# Shaping a minibinder against EspC

The binder covers a largely hydrophobic surface formed by helices of the excreted virulence factor EspC from Propionibacteriales, with charged residues along its edges. All structures and outcomes here are computed, and real binding may differ.

Target sequence: MSKRVSPEEIRASATELEKVADRLDDEFDAFLNRVYDIGPAAGEAEMVGQVVGSGLDEAEVVVIEAVESVVDGLHWFVEALRIMADTYEAAEDQNVQHVEEAWPGD

Starting binder, 75 residues: MPLSPESLLKFLEKQKKNLETAIDILQNAKEDAKEYEDDNDDDDDPDFDYKKEYKHFKKEAVKDVDDAIAIVKSL

Predicted structure:
Amino acid sequence: MSKRVSPEEIRASATELEKVADRLDDEFDAFLNRVYDIGPAAGEAEMVGQVVGSGLDEAEVVVIEAVESVVDGLHWFVEALRIMADTYEAAEDQNVQHVEEAWPGD
Amino acid sequence: MPLSPESLLKFLEKQKKNLETAIDILQNAKEDAKEYEDDNDDDDDPDFDYKKEYKHFKKEAVKDVDDAIAIVKSL
């Protein structure tokens, strides 16, 4: 059945997903501070260096890389959703047909 | 970079499994180190428990990934 997702619905989902990504990032920053005394503004390379310096092994690196990959991946997908919503809105105004290209699997 | 909801879902499930596995390894390693620290006379900081911190973060992170999966599936 031809169910279409409106630009407003796409943006709402993007905002919800962004909140989840930001929450995970905040929870991870708090965790690093409590366990490794790492500040909230630390970048991934600094986090890895300080964690490895505590004498723990590659499992710590896997945790840092996995969390940062999820947060970054979600933020990229959020941006893609917002661009898609903008494209839908522009196409409605200018009679341009880009909607099908933005929705893979059709 | 995931280009589709399906590839994003696969990515999220993989990272959730990686997190669970790595945190379980670290909990066991920190537990062994704590046993040596418990031989100290003064109970210098018994409230700080690395095992509980890893376990708590594991629950938070898995929940966040599951929430993200649910949102992506609703698209």

The binder's first helix runs along the target from F77 to A59, while its second reaches from target V35 to S13. Each candidate applies several edits to the binder and is compared with the baseline, the best design so far.

## Along both binder helices

What is the call on S4N, Y54L and F57V: keep, cut or indifferent?

Prediction: Cut; binding worsens. Binder F57 spans target L24, E27, F28, F31 and V67, but valine reaches only F28 and F31. Leucine at 54 loses tyrosine's contact with target V35 and hydrogen bond to target Y36, while N4 makes no lasting contact. Reduced hydrophobic coverage is a likely cause.

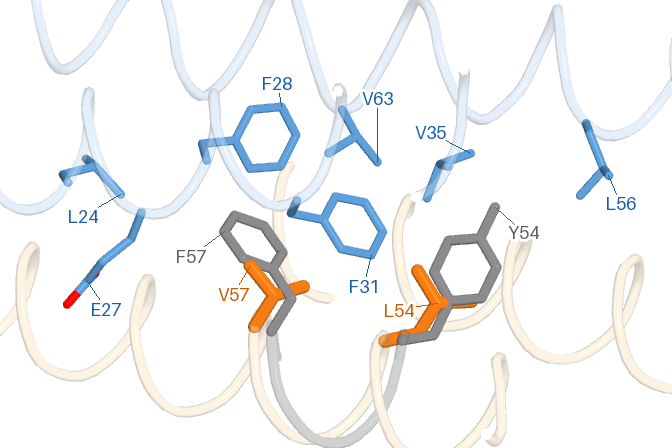
F57V and Y54L near target F28, F31 and V35, with old side chains gray, new ones orange and target residues blue. Only one of the repeated predictions is pictured each time, with dashes for its possible hydrogen bonds; the description keeps to bonds found in a majority of the models.

How does predicted affinity change with K63P, A68P and I71V?

Prediction: It falls sharply, and the binder cannot be placed reliably. Both prolines land in the second helix and lack the backbone hydrogen a helix needs. They may disrupt the segment where binder A68 meets target L74 and binder I71 meets target S13, E16 and L17.

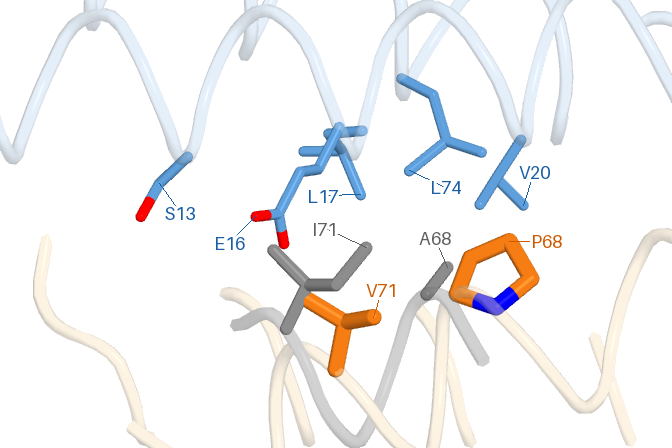
I71V and A68P, overlaid on the earlier pose, near target L17 and L74.

Do N18H, A22S and I71F raise binding?

Prediction: They don't; binding is flat. Binder F71 trades target S13 for V20, H18 gains target A66, and S22 shifts from target A59 and V62 to V63. Gains and losses may simply cancel.

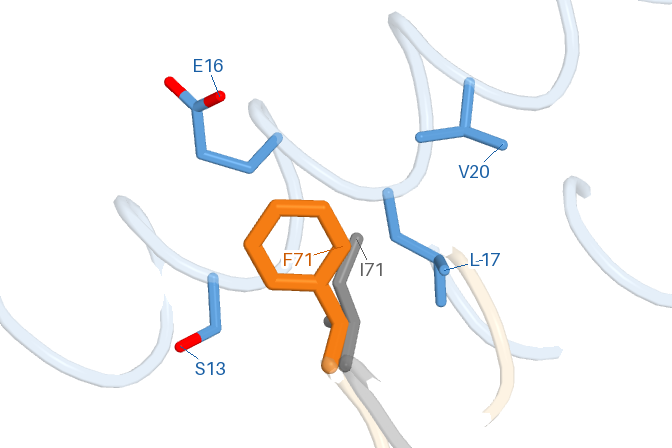
I71F beside target E16, L17 and V20.

Does the candidate with S4P, Q15S and K30E outperform the baseline at binding?

Prediction: No, they perform alike. Binder Q15 lies against target A66 and V70, whereas serine only grazes V70, apparently at little cost. Binder positions 4 and 30 have scant contact before or after.

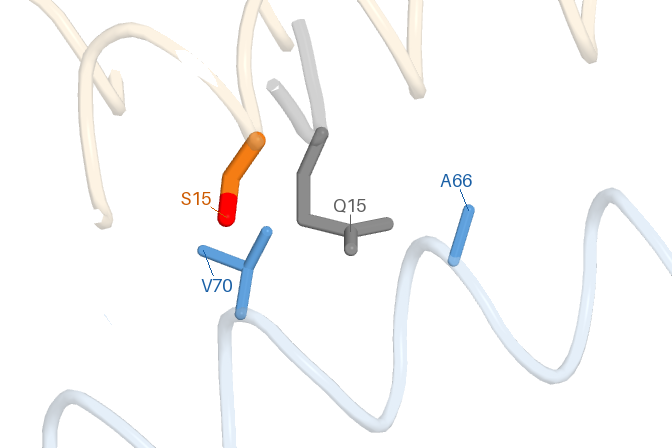
Q15S beside target A66 and V70.

Would Q15W, D64W and I71R strengthen the binder's grip?

Prediction: No, they weaken it greatly, leaving no dependable pose. Tryptophan cannot replace binder D64's salt bridge with target R23, and arginine brings charge to a position beside hydrophobic target L17. Two bulky tryptophans may also crowd the interface.

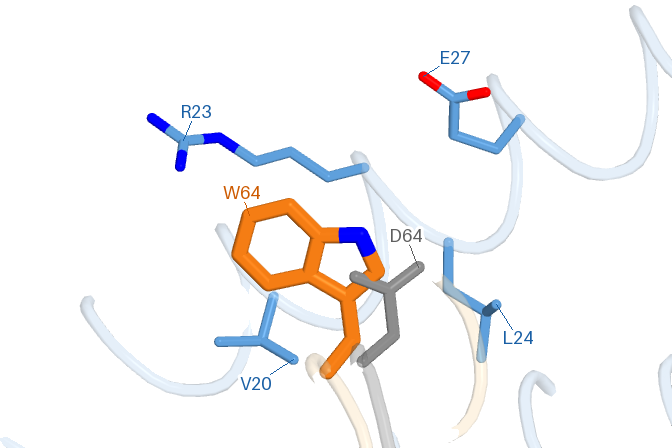
D64W near target R23, L24 and E27.

## Around the binder's aromatic side chains

Are L8F, Y50L and Y54K enhancing, neutral or detrimental for affinity?

Prediction: Detrimental. Binder F8 adds target G73 and L74 to leucine's contact with F77, and L50 still meets target V35. K54 retains target F31 but gives up V35 and the Y36 hydrogen bond, with no new partner. Binder A68 also leaves target L74. These losses may outweigh the gains.

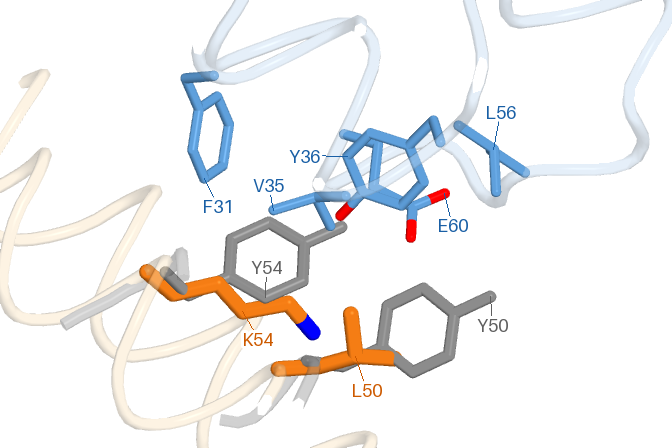
Y54K and Y50L near target F31, V35 and Y36.

Keep, cut or indifferent on A22G, L26N and Y50L?

Prediction: Indifferent; binding is flat. Binder G22 only brushes the target, but N26 preserves leucine's contacts with target A59 and E60, and L50 stays on target V35. This end of the interface seems tolerant of smaller or more polar side chains.

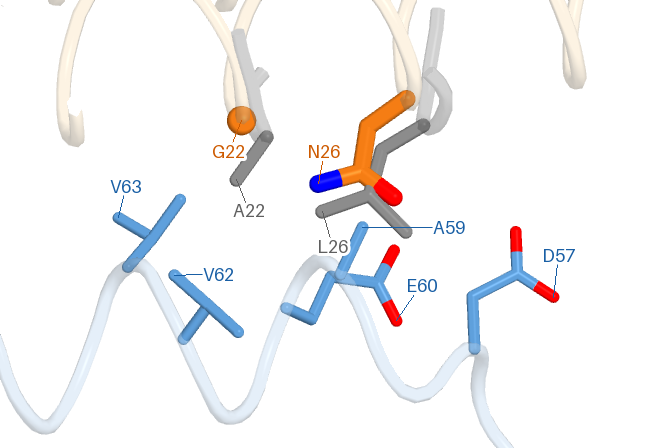
L26N and A22G near target A59, E60 and V62.

What happens to predicted affinity with Y50N, E60D and L75W?

Prediction: It falls. Binder W75 gains hydrogen bonds to target K3 and S13 and touches L17, but loses F77. The shorter binder D60 stops packing against target E27 while remaining near its like charge, and N50 offers target V35 a polar neighbor. The new hydrogen bonds apparently do not compensate.

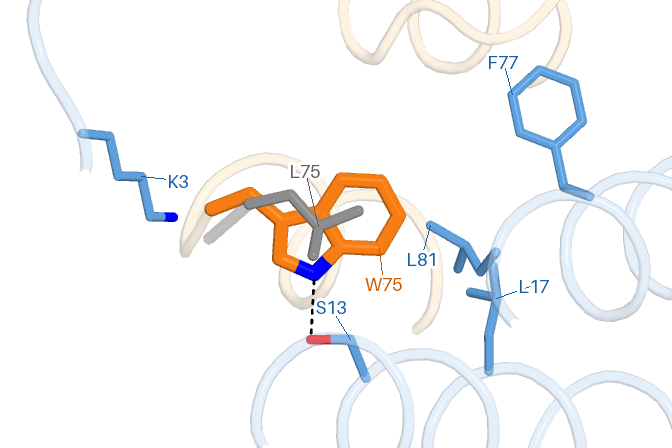
L75W among target K3, S13, L17, F77 and L81.

Is binding raised by F11T, Q15I and K30V?

Prediction: It isn't; it drops steeply. The binder adopts a different pose, with position 11 moving from target S69 and V70 to W76 and F77, and position 15 from target A66 and V70 to G73, L74 and F77. Binder F11's ring may help hold the helix in register.

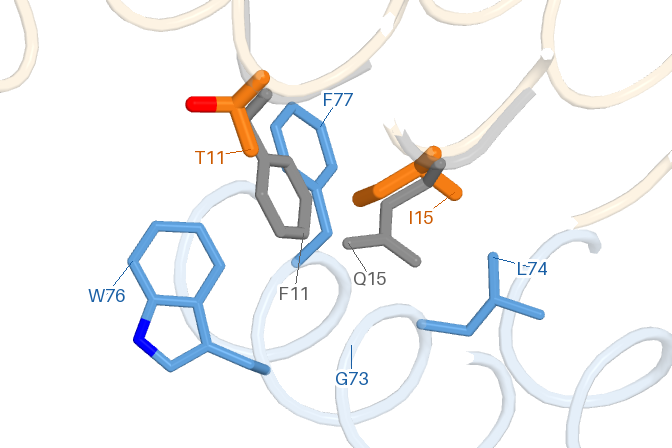
Q15I and F11T near target L74, W76 and F77, with the old binder overlaid on the new pose.

Does the L19K, Y54H and A68S candidate bind better than the baseline?

Prediction: No, it underperforms badly, and its placement is uncertain. Lysine puts charge where binder L19 meets nonpolar target V63, A66 and V67, a plausible penalty. Binder positions 54 and 68 also become more polar, beside target F31 and L74 respectively.

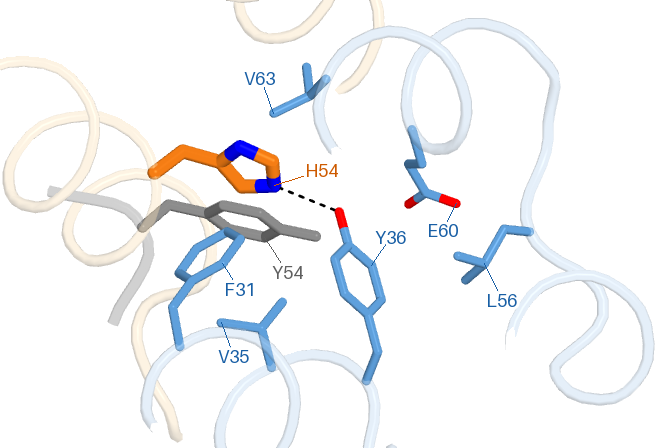
Y54H near target F31, V35 and Y36.

Would F11S, L12Y and Y54K tighten the grip?

Prediction: No, they loosen it drastically, and no reliable complex emerges. Binder F11 and L12 both cover target V70 in the baseline. Shrinking one and enlarging the other may spoil that fit, although the share owed to Y54K is unknown.

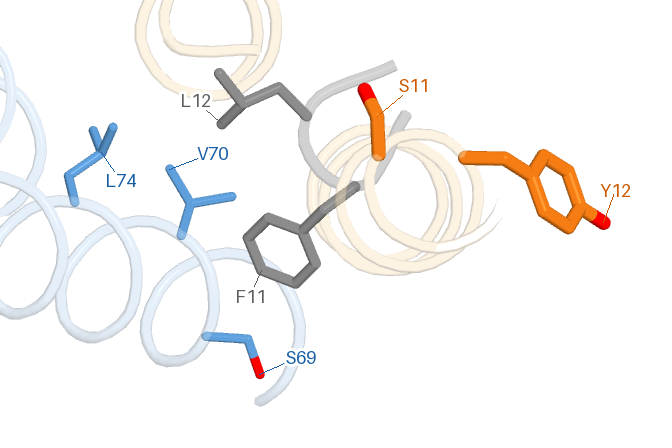
L12Y and F11S, overlaid on the earlier pose, near target S69, V70 and L74.

How do P2N, L3I and Y54F affect affinity: enhancing, neutral or detrimental?

Prediction: Neutral. Binder F54 keeps target F31 and V35 without the hydrogen bond to Y36, suggesting that tyrosine's hydroxyl is dispensable. Binder I3 picks up target F77, which N2 leaves.

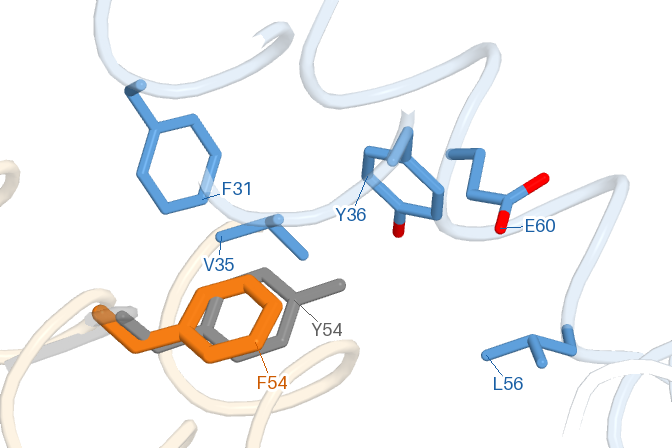
Y54F near target F31, V35 and Y36.

## The second helix and the chain ends

What is the call on M1S, Y54K and K58T?

Prediction: Keep; binding improves, and this candidate becomes the baseline. Binder K54 gives up target V35 and Y36 but retains F31 and forms a salt bridge with target E60. Binder T58 meets target V63, which K58 does not, and binder F57 now reaches it too. S1 loses methionine's contact with target W76.

Y54K appears in two earlier candidates with poorer predictions, so context seems to matter. Removing the nearby positive charge at binder 58 may help K54 find its partner, but no candidate tests this alone.

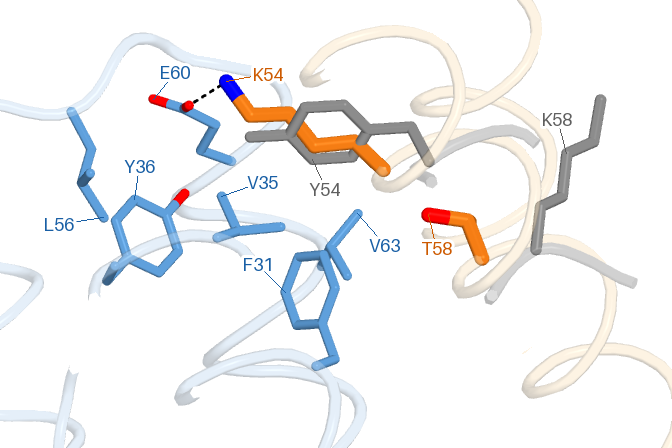
Y54K and K58T near target F31, E60 and V63.

How does predicted affinity respond to F11N, A22S and F57H?

Prediction: It falls a long way. Of binder F57's broad hydrophobic contacts, histidine keeps only target F31. Binder N11 hydrogen-bonds to target S69 but abandons V70, while S22 stays on target A59. Losing both phenylalanines is the likeliest explanation.

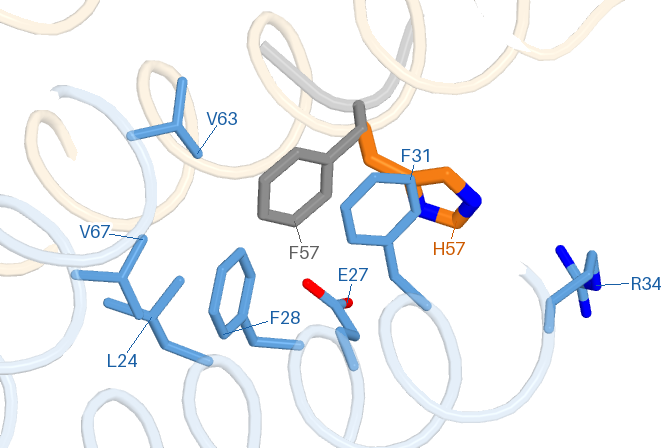
F57H near target L24, F28, F31, V63 and V67.

Do L8F, L9T and T21K raise binding?

Prediction: They don't; they lower it severely, with no trustworthy pose. Binder L8 touches target F77, but L9 and T21 have no stable target partners, so the contacts do not explain this. Threonine at 9 might destabilize the binder's own helix.

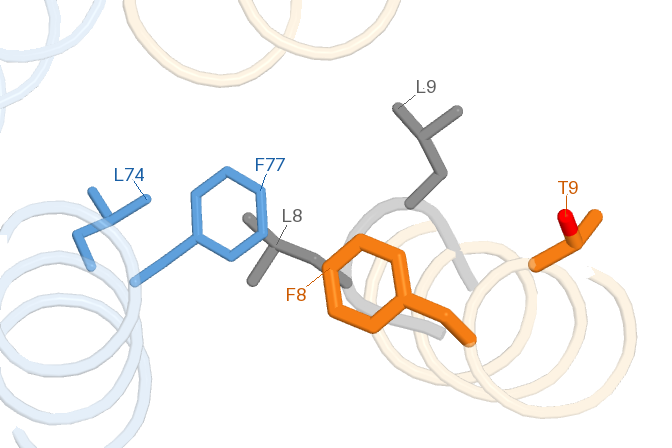
L8F and L9T, overlaid on the earlier pose, near target L74 and F77.

Does the candidate with L8F, D47K and S74K outperform the baseline?

Prediction: Yes, it binds better, and all three edits carry forward into a new baseline. Binder F8 spreads over target G73, L74 and F77, where leucine reaches only F77. Glycine's lack of a side chain plausibly leaves room for the ring.

Neither new lysine makes lasting target contact, though both add positive charge against an acidic target. L8F also appears in two poorer candidates, so it cannot take sole credit.

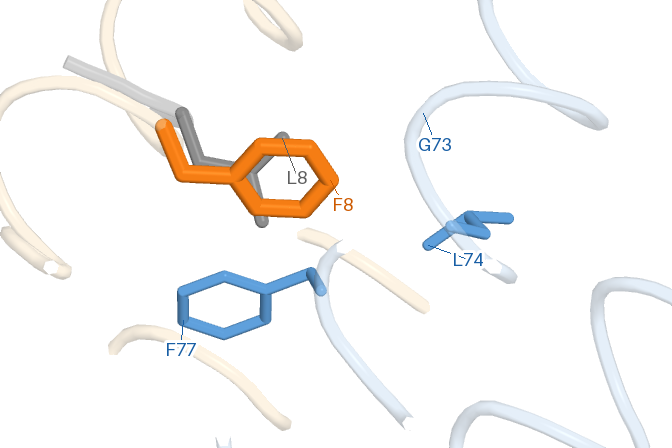
L8F against target G73, L74 and F77.

Would P2I, F8A and L75A strengthen the grip?

Prediction: No, they weaken it greatly, and the pose becomes uncertain. Binder F8 and L75 both cover target F77, with L75 also meeting target S13 and L81. Alanines are probably too small to fill this hydrophobic end of the site.

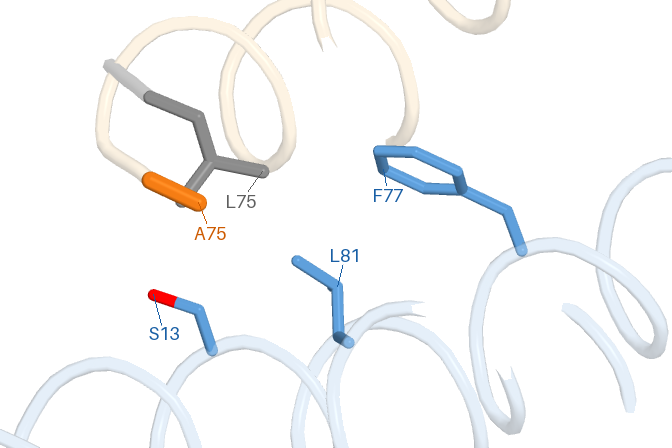
L75A near target S13, F77 and L81.

Are K51L, T58M and E60H enhancing, neutral or detrimental?

Prediction: Detrimental to affinity. Binder L51 gains packing on target L56, M58 keeps target V63, and H60 removes a like-charge pairing with target E27. Binder P5 loses target F77, but the contacts offer no clear explanation.

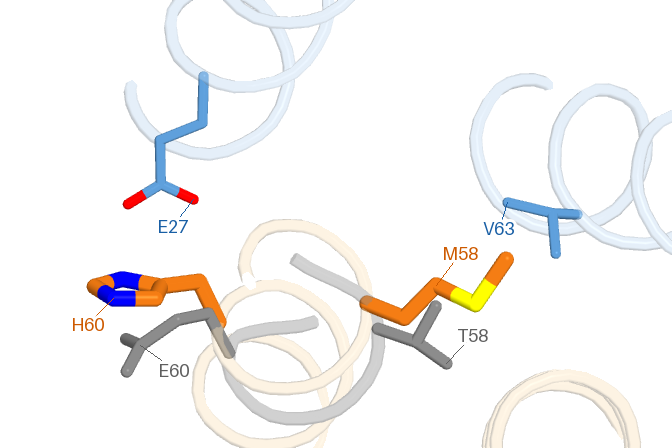
T58M and E60H near target V63 and E27.

Keep, cut or indifferent on F8M, L19M and A68L?

Prediction: Cut; binding worsens greatly. Binder M8 retains only target F77, and M19 leaves target V63 and A66 to skim V70. Binder L68 presses on target L17, V20 and L74, which alanine only grazes. Its bulk may shift the helices, so extra contact need not mean better fit.

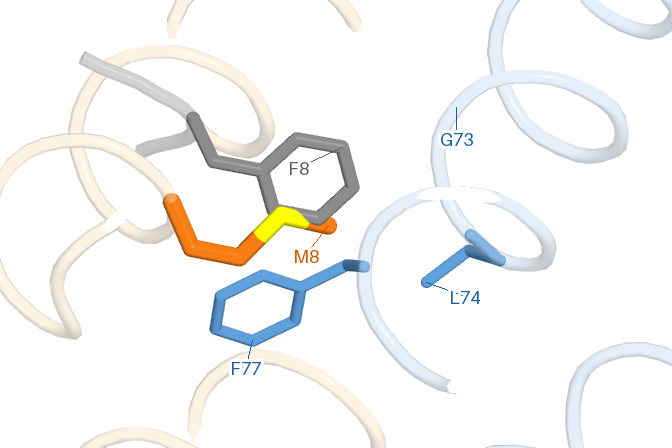
F8M beside target G73, L74 and F77.

## The whole interface

The best design carries M1S, L8F, D47K, Y54K, K58T and S74K. It is predicted to bind far better than the start, with a confidently modelled interface.

Final binder: SPLSPESFLKFLEKQKKNLETAIDILQNAKEDAKEYEDDNDDDDDPKFDYKKEKKHFTKEAVKDVDDAIAIVKKL

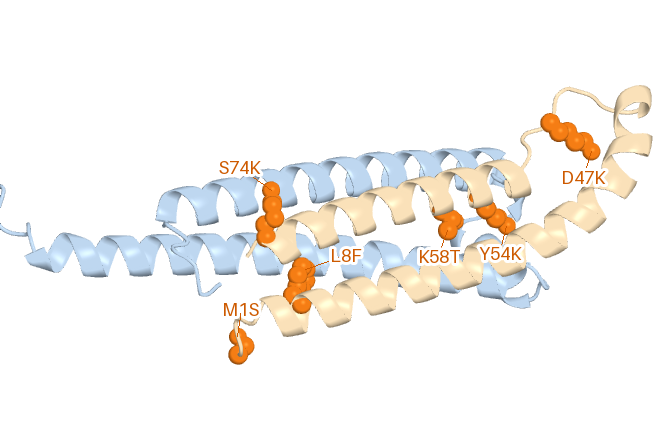
The final complex, with the target pale blue, the binder pale orange and changed side chains as orange spheres.

What does this target want from a binder?

The predictions favor phenylalanines at binder 8, over target G73, L74 and F77; at 11, over target S69 and V70; and at 57, across target L24, F28, F31, V63 and V67. Leucines suit binder 19, against target V63 and A66, and 75, against target F77 and L81. Binder 71 suits a hydrophobic side chain beside target L17.

At the edges, the favored design pairs binder E53 with target R34 and binder K54 with target E60, with T58 alongside on target V63. Binder positions 22 and 26 appear more forgiving.

Because edits come in groups, the cautions are inferences. The predictions disfavor shrinking the phenylalanines or making them polar, putting charge at binder 19 or 71, replacing the small alanine at 68, and placing prolines within the second helix.